Engineer: The target is the ATP-dependent Clp protease adapter protein ClpS from Actinomycetes.

Target sequence: MVSQSAQNLPVASESAPGTSPETTPSADVGLLDRPAEDNPWRVIVWNDPVNLMSYVTYVFRAHFHYSQDKARTLMMAVHQEGRATVFTGGREDAERHTSAMHGYGLWATFERDGG

Starting minibinder: SEAEYLQEVILEYLEDFREDIEALVKRLGDRLSPEARRIADQAFEAIENRDALKFFEKFVEFKAAAN

A model of the two together, with the target as the first chain:
């Protein structure tokens, strides 16, 4: 059952017998074989029909500590373009910010930036 | 200080929240269920008490009830 996945991550490549990049090193071994973790995870906030422009602006200022001008620019993108990238950074931070946006009642997702 | 500045900005946004929610409630009119209207009243009370956390909680509930 994949729900027990943390017990023994057998080779992440599923028994595919072909040539696949085998990068199932233990966490302490692959350091030099992997590029430094890039930081291009994006948090995207999507427009919501019951949102208020003032509320969205405030959330961006309160949570991210952005300037008023930056928060307003992002809010206008949400309102006019349907979405805005409100944060770019590490995966754990992006996941945490996305959860925080959900806590404020905003529609948000995070995804890897191709970077 | 920066903390005093942020407090002044927060107070200003609370008033904007009140105006925007009032406009939304009027625009929705009879389409608001009694439950959604009661939650909106609780959000207004939170603004009057300057309770930003309670306001956010009630506004999230309002969005769910009004959609």
């Amino acid at each position: 059952m994949v729900s027990q996945s943390a017990q023994n991550l057998p080779v992440a490549s599923e028994s595919a017998p072909g040539t696949s990049p085998e990068t199932t090193p233990s966490a302490d071994v692959g350091l030099l074989d992997r590029p430094a973790e890039d930081n291009p995870w994006r948090v995207i906030v999507w427009n919501d029909p019951v949102n208020l422009m003032s509320y969205v602006t405030y959330v961006f200022r309160a949570h991210f500590h952005y300037s008023q001008d930056k928060a307003r620019t992002l809010m206008m993108a949400v309102h006019q373009e349907g979405r805005a990238t409100v944060f770019t950074g590490g995966r754990e931070d992006a996941e945490r910010h996305t959860s925080a946006m959900h806590g404020y009642g905003l529609w948000a997702t995070f995804e890897r930036d191709g970077g | 200080s920066e903390a005093e500045y942020l407090q002044e900005v927060i107070l200003e946004y609370l008033e904007d929240f009140r105006e925007d929610i009032e406009a939304l409630v009027k625009r929705l009119g009879d389409r608001l269920s009694p439950e959604a209207r009661r939650i909106a009243d609780q959000a207004f009370e939170a603004i009057e008490n300057r309770d930003a956390l309670k306001f956010f909680e009630k506004f999230v509930e309002f969005k769910a009830a009004a959609n």

All structures and binding changes here are computed predictions, not observations.

With the starting design as the reference, is there any binding benefit from D20S, F56L and K63F together?

Analyst: None, they are a large predicted liability. In the reference, binder D20 hydrogen-bonds to target S54, and F56 rests against target Y55 and Y58. Binder K63 forms a salt bridge with target D48 and hydrogen bonds to target N51 and the G105 backbone, which phenylalanine cannot reproduce. That is a plausible cost, but the variant has no reliable placement and the edits can't be separated.

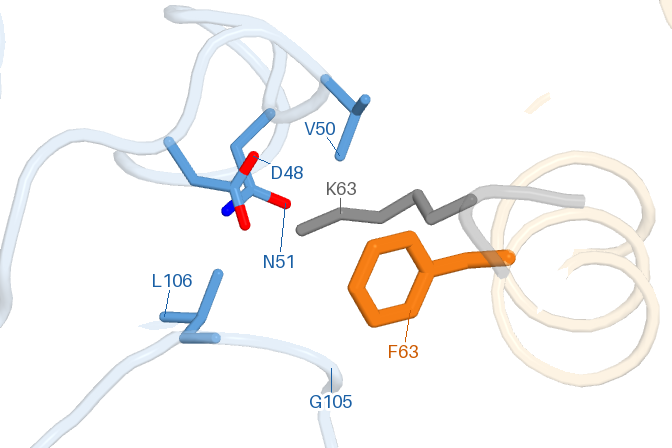
Binder edit K63F, with the old side chain in gray, the new one in orange, and target D48, V50, N51, G105 and L106 in blue. Only one of the repeated predictions is pictured each time, with dashes for its possible hydrogen bonds; the description keeps to bonds found in a majority of the models.

Engineer: Is binding lost with R18L?

Analyst: No, predicted binding is preserved, and the reference stays. Neither side chain at this helix 1 position holds a target contact, which probably explains the tolerance. Binder Y5 picks up contacts with target R61, A62 and H65, without a net benefit.

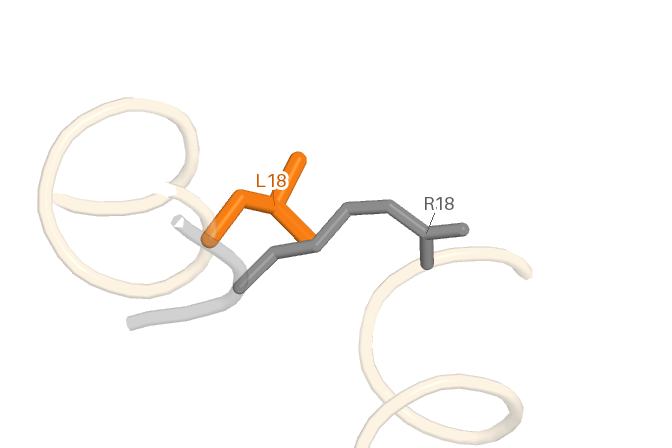
Binder edit R18L, with no target residue near enough to show.

Engineer: Does F17R strengthen binding?

Analyst: No, modelled binding gets far weaker. Binder F17, on helix 1, lies against target S54, Y55 and Y58. The variant can't be placed with confidence, but the likely problem is a flexible, charged side chain where an aromatic ring fits against the tyrosines.

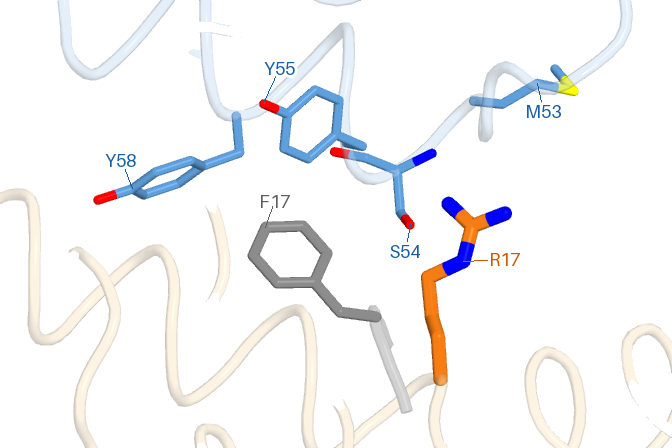
Binder edit F17R, overlaid on the reference pose, with target M53, S54, Y55 and Y58.

Engineer: After L6F, F59K and V60M, does binding go down?

Analyst: Yes, it is predicted to fall sharply. On helix 3, binder F59 sits against target L52 and Y55, and V60 meets target Y104. Binder L6 only grazes target R61. Putting lysine on that hydrophobic patch is a reasonable suspect, though the new contacts are uncertain and the other edits may contribute.

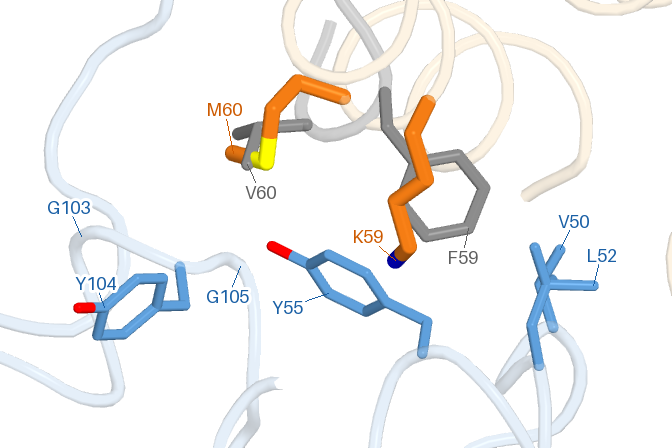
Binder edits V60M and F59K near target V50, L52, Y55, G103, Y104 and G105.

Engineer: Claim: the Y5W, I10W and Y13W variant binds better than the reference. Agree or disagree?

Analyst: Disagree; it is expected to bind worse. Along helix 1, binder Y5 brushes target R61, I10 meets target Y58, and Y13 lies across target T57, Y58 and R61. The tryptophans may overcrowd this face, but there is no dependable pose to show it.

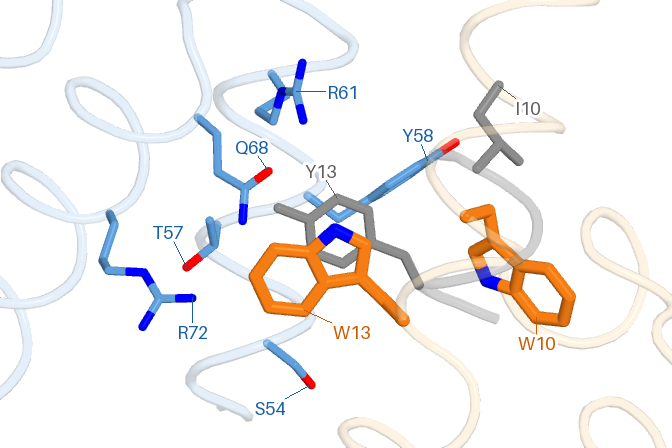
Binder edits Y13W and I10W near target S54, T57, Y58, R61, Q68 and R72.

Engineer: Would F59L hurt the binder's grip?

Analyst: No, predicted binding holds steady, so the reference keeps F59. Leucine covers the same target residues, L52 and Y55. This suggests that a hydrophobic side chain is enough here, with or without a ring.

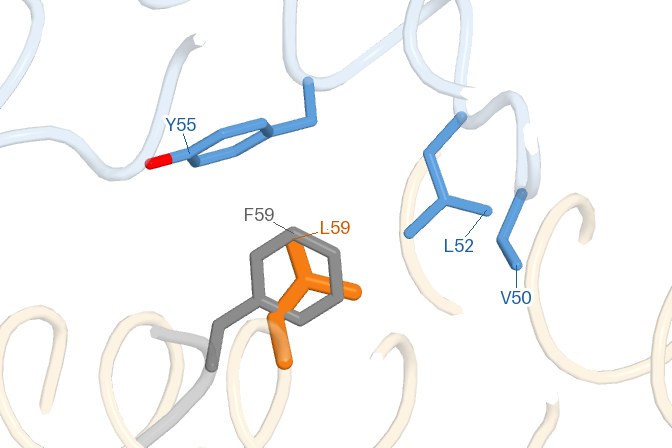
Binder edit F59L beside target V50, L52 and Y55.

Engineer: Any binding benefit from Y5K with Y13D?

Analyst: None, the pair is a predicted liability. Binder Y5 has only a marginal contact to lose, whereas Y13 offers a broad surface to target T57, Y58 and R61. Aspartate probably can't replace that surface, even with a charge opposite to the arginine's. With paired edits and an unresolved pose, that remains an inference.

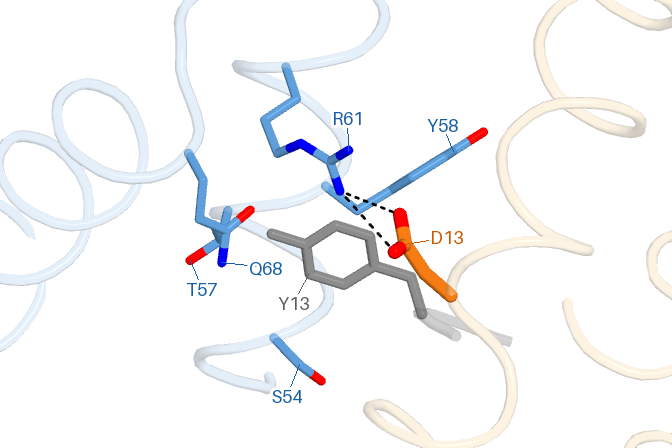
Binder edit Y13D near target S54, T57, Y58, R61 and Q68.

Engineer: Is binding lost with Y13P, K63H and N67E?

Analyst: Yes, computed binding declines steeply. Proline removes the binder's Y13 ring and may distort helix 1. Histidine, shorter than lysine and mostly neutral, is a poorer partner for target D48. Binder N67, at the chain's end, only skims target V50. No trustworthy pose emerges, and the blame can't be divided.

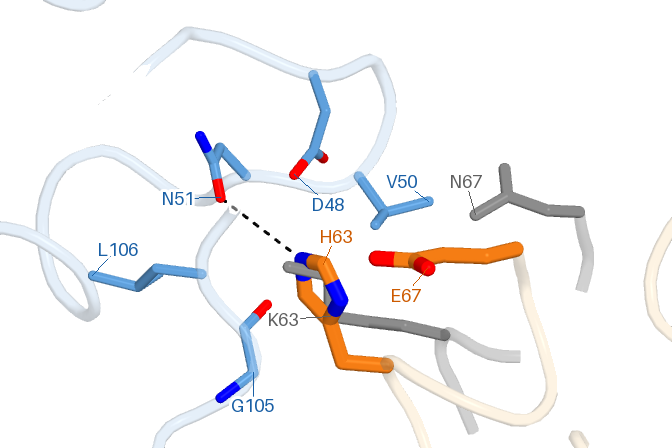
Binder edits K63H and N67E near target D48, V50, N51, G105 and L106.

Engineer: Does F56V strengthen binding?

Analyst: Yes, it greatly strengthens predicted binding, and this variant becomes the reference. On helix 3, the phenylalanine lies against target Y55 and Y58, while valine meets target Y104 instead. Binder Y5 also gains contact with target H65, and binder E12 forms a salt bridge with target R61. The smaller side chain may let the helices settle better around the target's tyrosines. The earlier F56L came with other edits, so it says little about size.

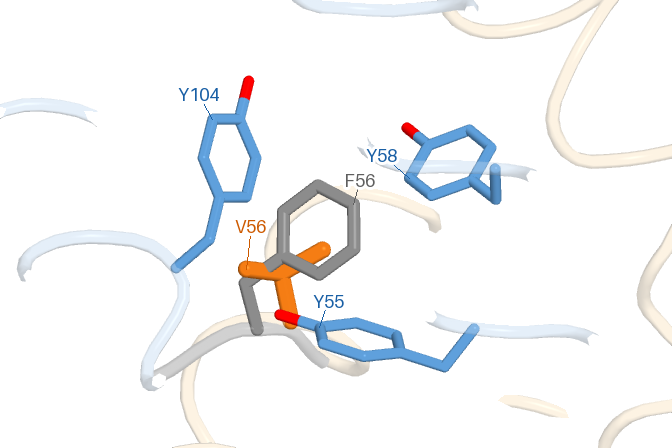
Binder edit F56V among target Y55, Y58 and Y104.

Engineer: After L6F, L24G and K63G, does binding go down?

Analyst: Yes, a long way in the prediction. Glycine at binder position 24 gives up packing with target V50 and L52. At position 63 it removes the salt bridge to target D48 and the hydrogen bonds to target N51 and the V50 and G105 backbones. Binder F6 keeps contact with target A62 and adds Y104, but the binder shifts, and its V9 and I10 leave target Y58. Losing hold of the target's loops probably outweighs any new packing.

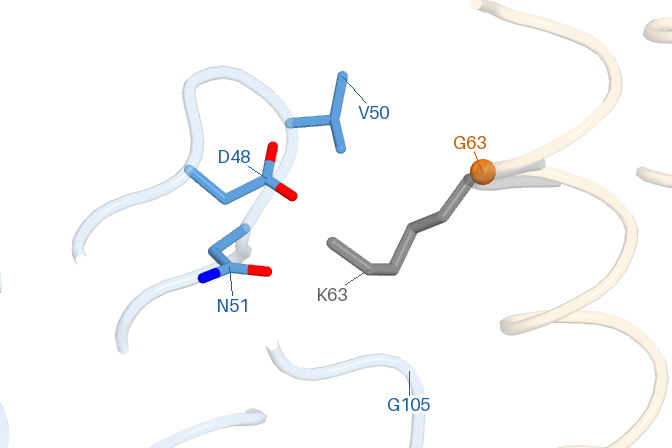
Binder edit K63G near target D48, V50, N51 and G105.

Engineer: Claim: V9Q with A52Y beats the reference. Agree or disagree?

Analyst: Disagree; its modelled binding is far worse. Binder V9 fits against target Y58 and R61, whereas glutamine hardly reaches R61. The new tyrosine on helix 3 does engage target Y58, but binder Y5, E12 and V56 lose their contacts with target H65, R61 and Y104, respectively. Either the polarity at position 9 or the bulk at 52 could be unsettling the fit.

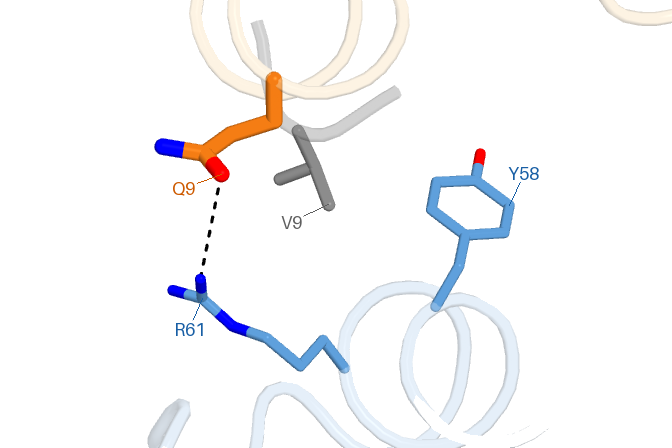
Binder edit V9Q beside target Y58 and R61.

Engineer: Would Y13F with V60K hurt the grip?

Analyst: No, binding is expected to hold, and the reference is unchanged. Binder F13 retains the contacts with target T57, Y58 and R61 and adds S54, suggesting that the ring matters more than the hydroxyl. Binder K60 still lies along target Y104 and G105, probably using its hydrocarbon stem, and adds a hydrogen bond to the target's G103 backbone.

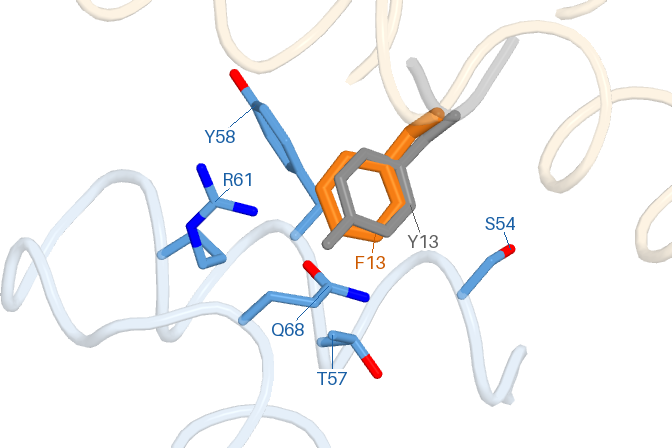
Binder edit Y13F near target S54, T57, Y58, R61 and Q68.

Engineer: Any binding benefit from L6R with I21L?

Analyst: Yes, a large predicted benefit, and both helix 1 edits enter the reference. Binder R6 keeps leucine's contact with target A62, and its backbone hydrogen-bonds to target Y58. Binder L21 meets target L52, as isoleucine does. Elsewhere, binder E2 gains a hydrogen bond to target H65, while target N51 gains packing from binder F59 and loses its hydrogen bond to binder K63. The interface may be seating better overall, but neither edit can take the credit alone.

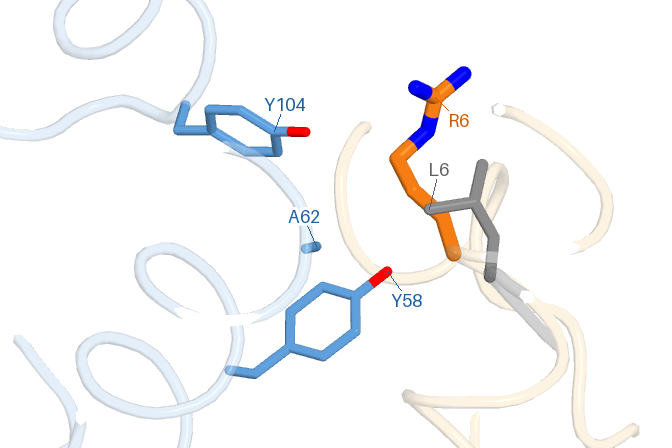
Binder edit L6R near target Y58, A62 and Y104.

Engineer: After I10G, E19K and A64K, does binding go down?

Analyst: No, predicted binding goes up, making this the reference. Glycine gives up most of binder I10's contact with target Y58, and binder positions 19 and 64 have no lasting contact before or after. Binder V56 now reaches target Y55 and Y58, and K63 hydrogen-bonds to the target's G105 backbone. In exchange, binder Y5 and Y13 lose hydrogen bonds to target R61, and binder F55 leaves target Y55. Extra room around Y58 or the more positive charge might help; the contacts don't settle it.

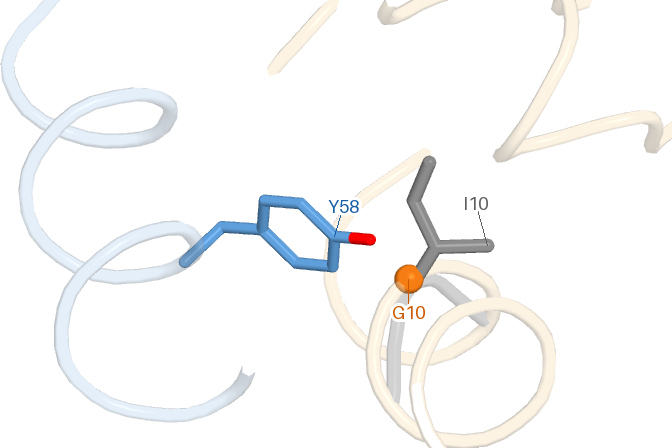
Binder edit I10G beside target Y58.

Engineer: Claim: L21F makes a better binder than the reference. Agree or disagree?

Analyst: Disagree; the two are predicted to be about equal, so L21 stays. Both side chains contact target L52, though binder A66 loses touch with target V50. The site seems to accept a larger hydrophobic group without rewarding it.

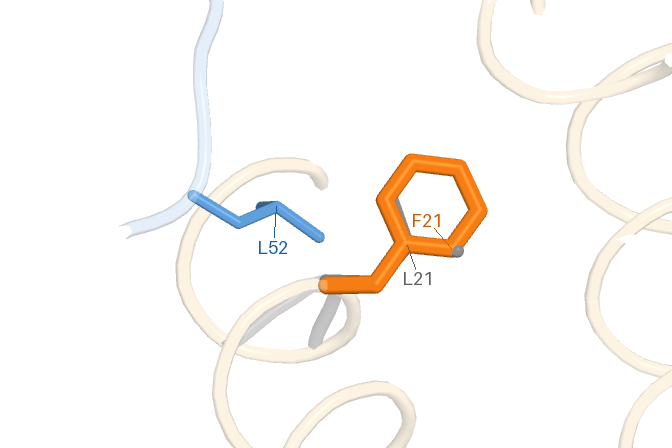
Binder edit L21F beside target L52.

Engineer: Would L53E hurt the grip?

Analyst: No, modelled binding stays level, and the edit isn't kept. Binder L53, on helix 3, only grazes target Y58, and glutamate makes no persistent contact. There appears to be little here to lose.

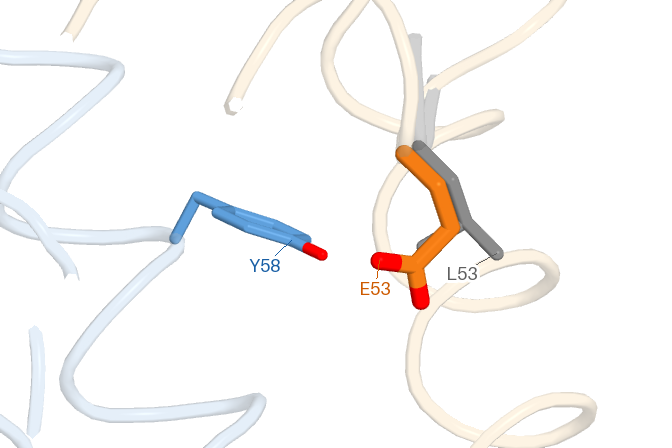
Binder edit L53E near target Y58.

Engineer: Any binding benefit from E12M with A66V?

Analyst: No predicted benefit and no harm, so the reference stands. Methionine gives up binder E12's salt bridge with target R61, while valine keeps alanine's contact with target V50. Binder L21 and K63 also stop packing against target L52 and V50, respectively. That salt bridge looks dispensable, unless A66V compensates for it.

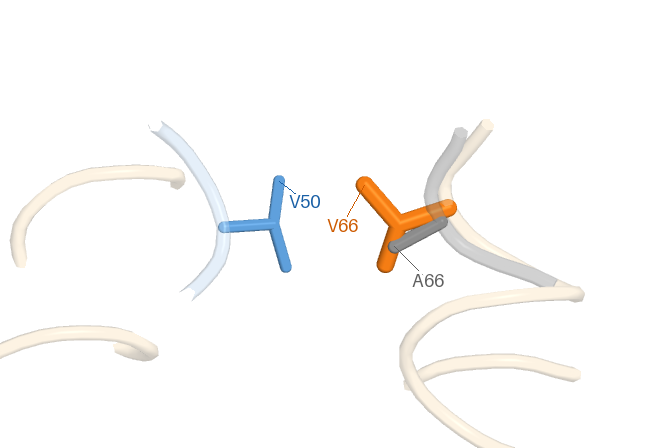
Binder edit A66V beside target V50.

Engineer: Which design comes out best overall?

Analyst: The one carrying L6R, I10G, E19K, I21L, F56V and A64K. It is predicted to bind far better than the start, with a confidently modelled interface.

Final sequence: SEAEYRQEVGLEYLEDFRKDLEALVKRLGDRLSPEARRIADQAFEAIENRDALKFVEKFVEFKKAAN

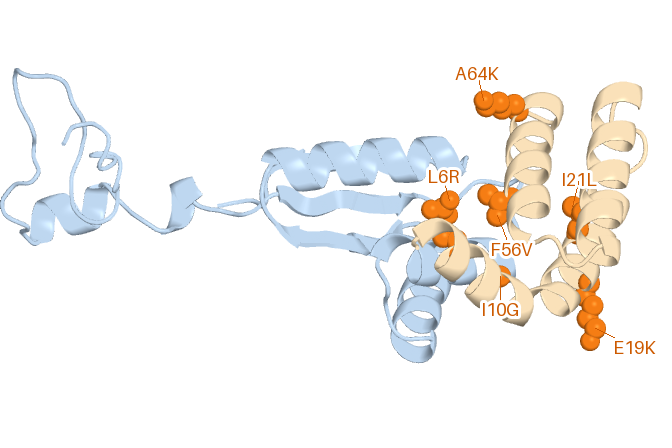
The whole final complex, with the target in pale blue, the binder in pale orange, and side chains that differ from the start as orange spheres.

Engineer: What does this target want from a binder?

Analyst: The predictions favor a hydrophobic face against target L52, Y55, Y58 and Y104. On binder helix 1, that means phenylalanine at 17 and probably a tyrosine or phenylalanine at 13, with nonpolar side chains at 9, 21 and 24. On helix 3, compact valine beats phenylalanine at 56, the clearest single gain. Position 59 accepts phenylalanine or leucine, and 60 appears to accept valine or lysine.

Around that face, the favored designs keep binder K63 against target D48 and nearby loop backbones, and binder D20 against target S54, though the evidence for both comes from combined edits. Likewise, binder R6 with L21, and G10 with K19 and K64, are supported only as groups.

The predictions argue against arginine at binder position 17. Less directly, they disfavor charge at 13 or 59, proline at 13, crowding helix 1 with tryptophans, pairing Q9 with Y52, and stripping away the side chains at 24 and 63 that hold the target's loops.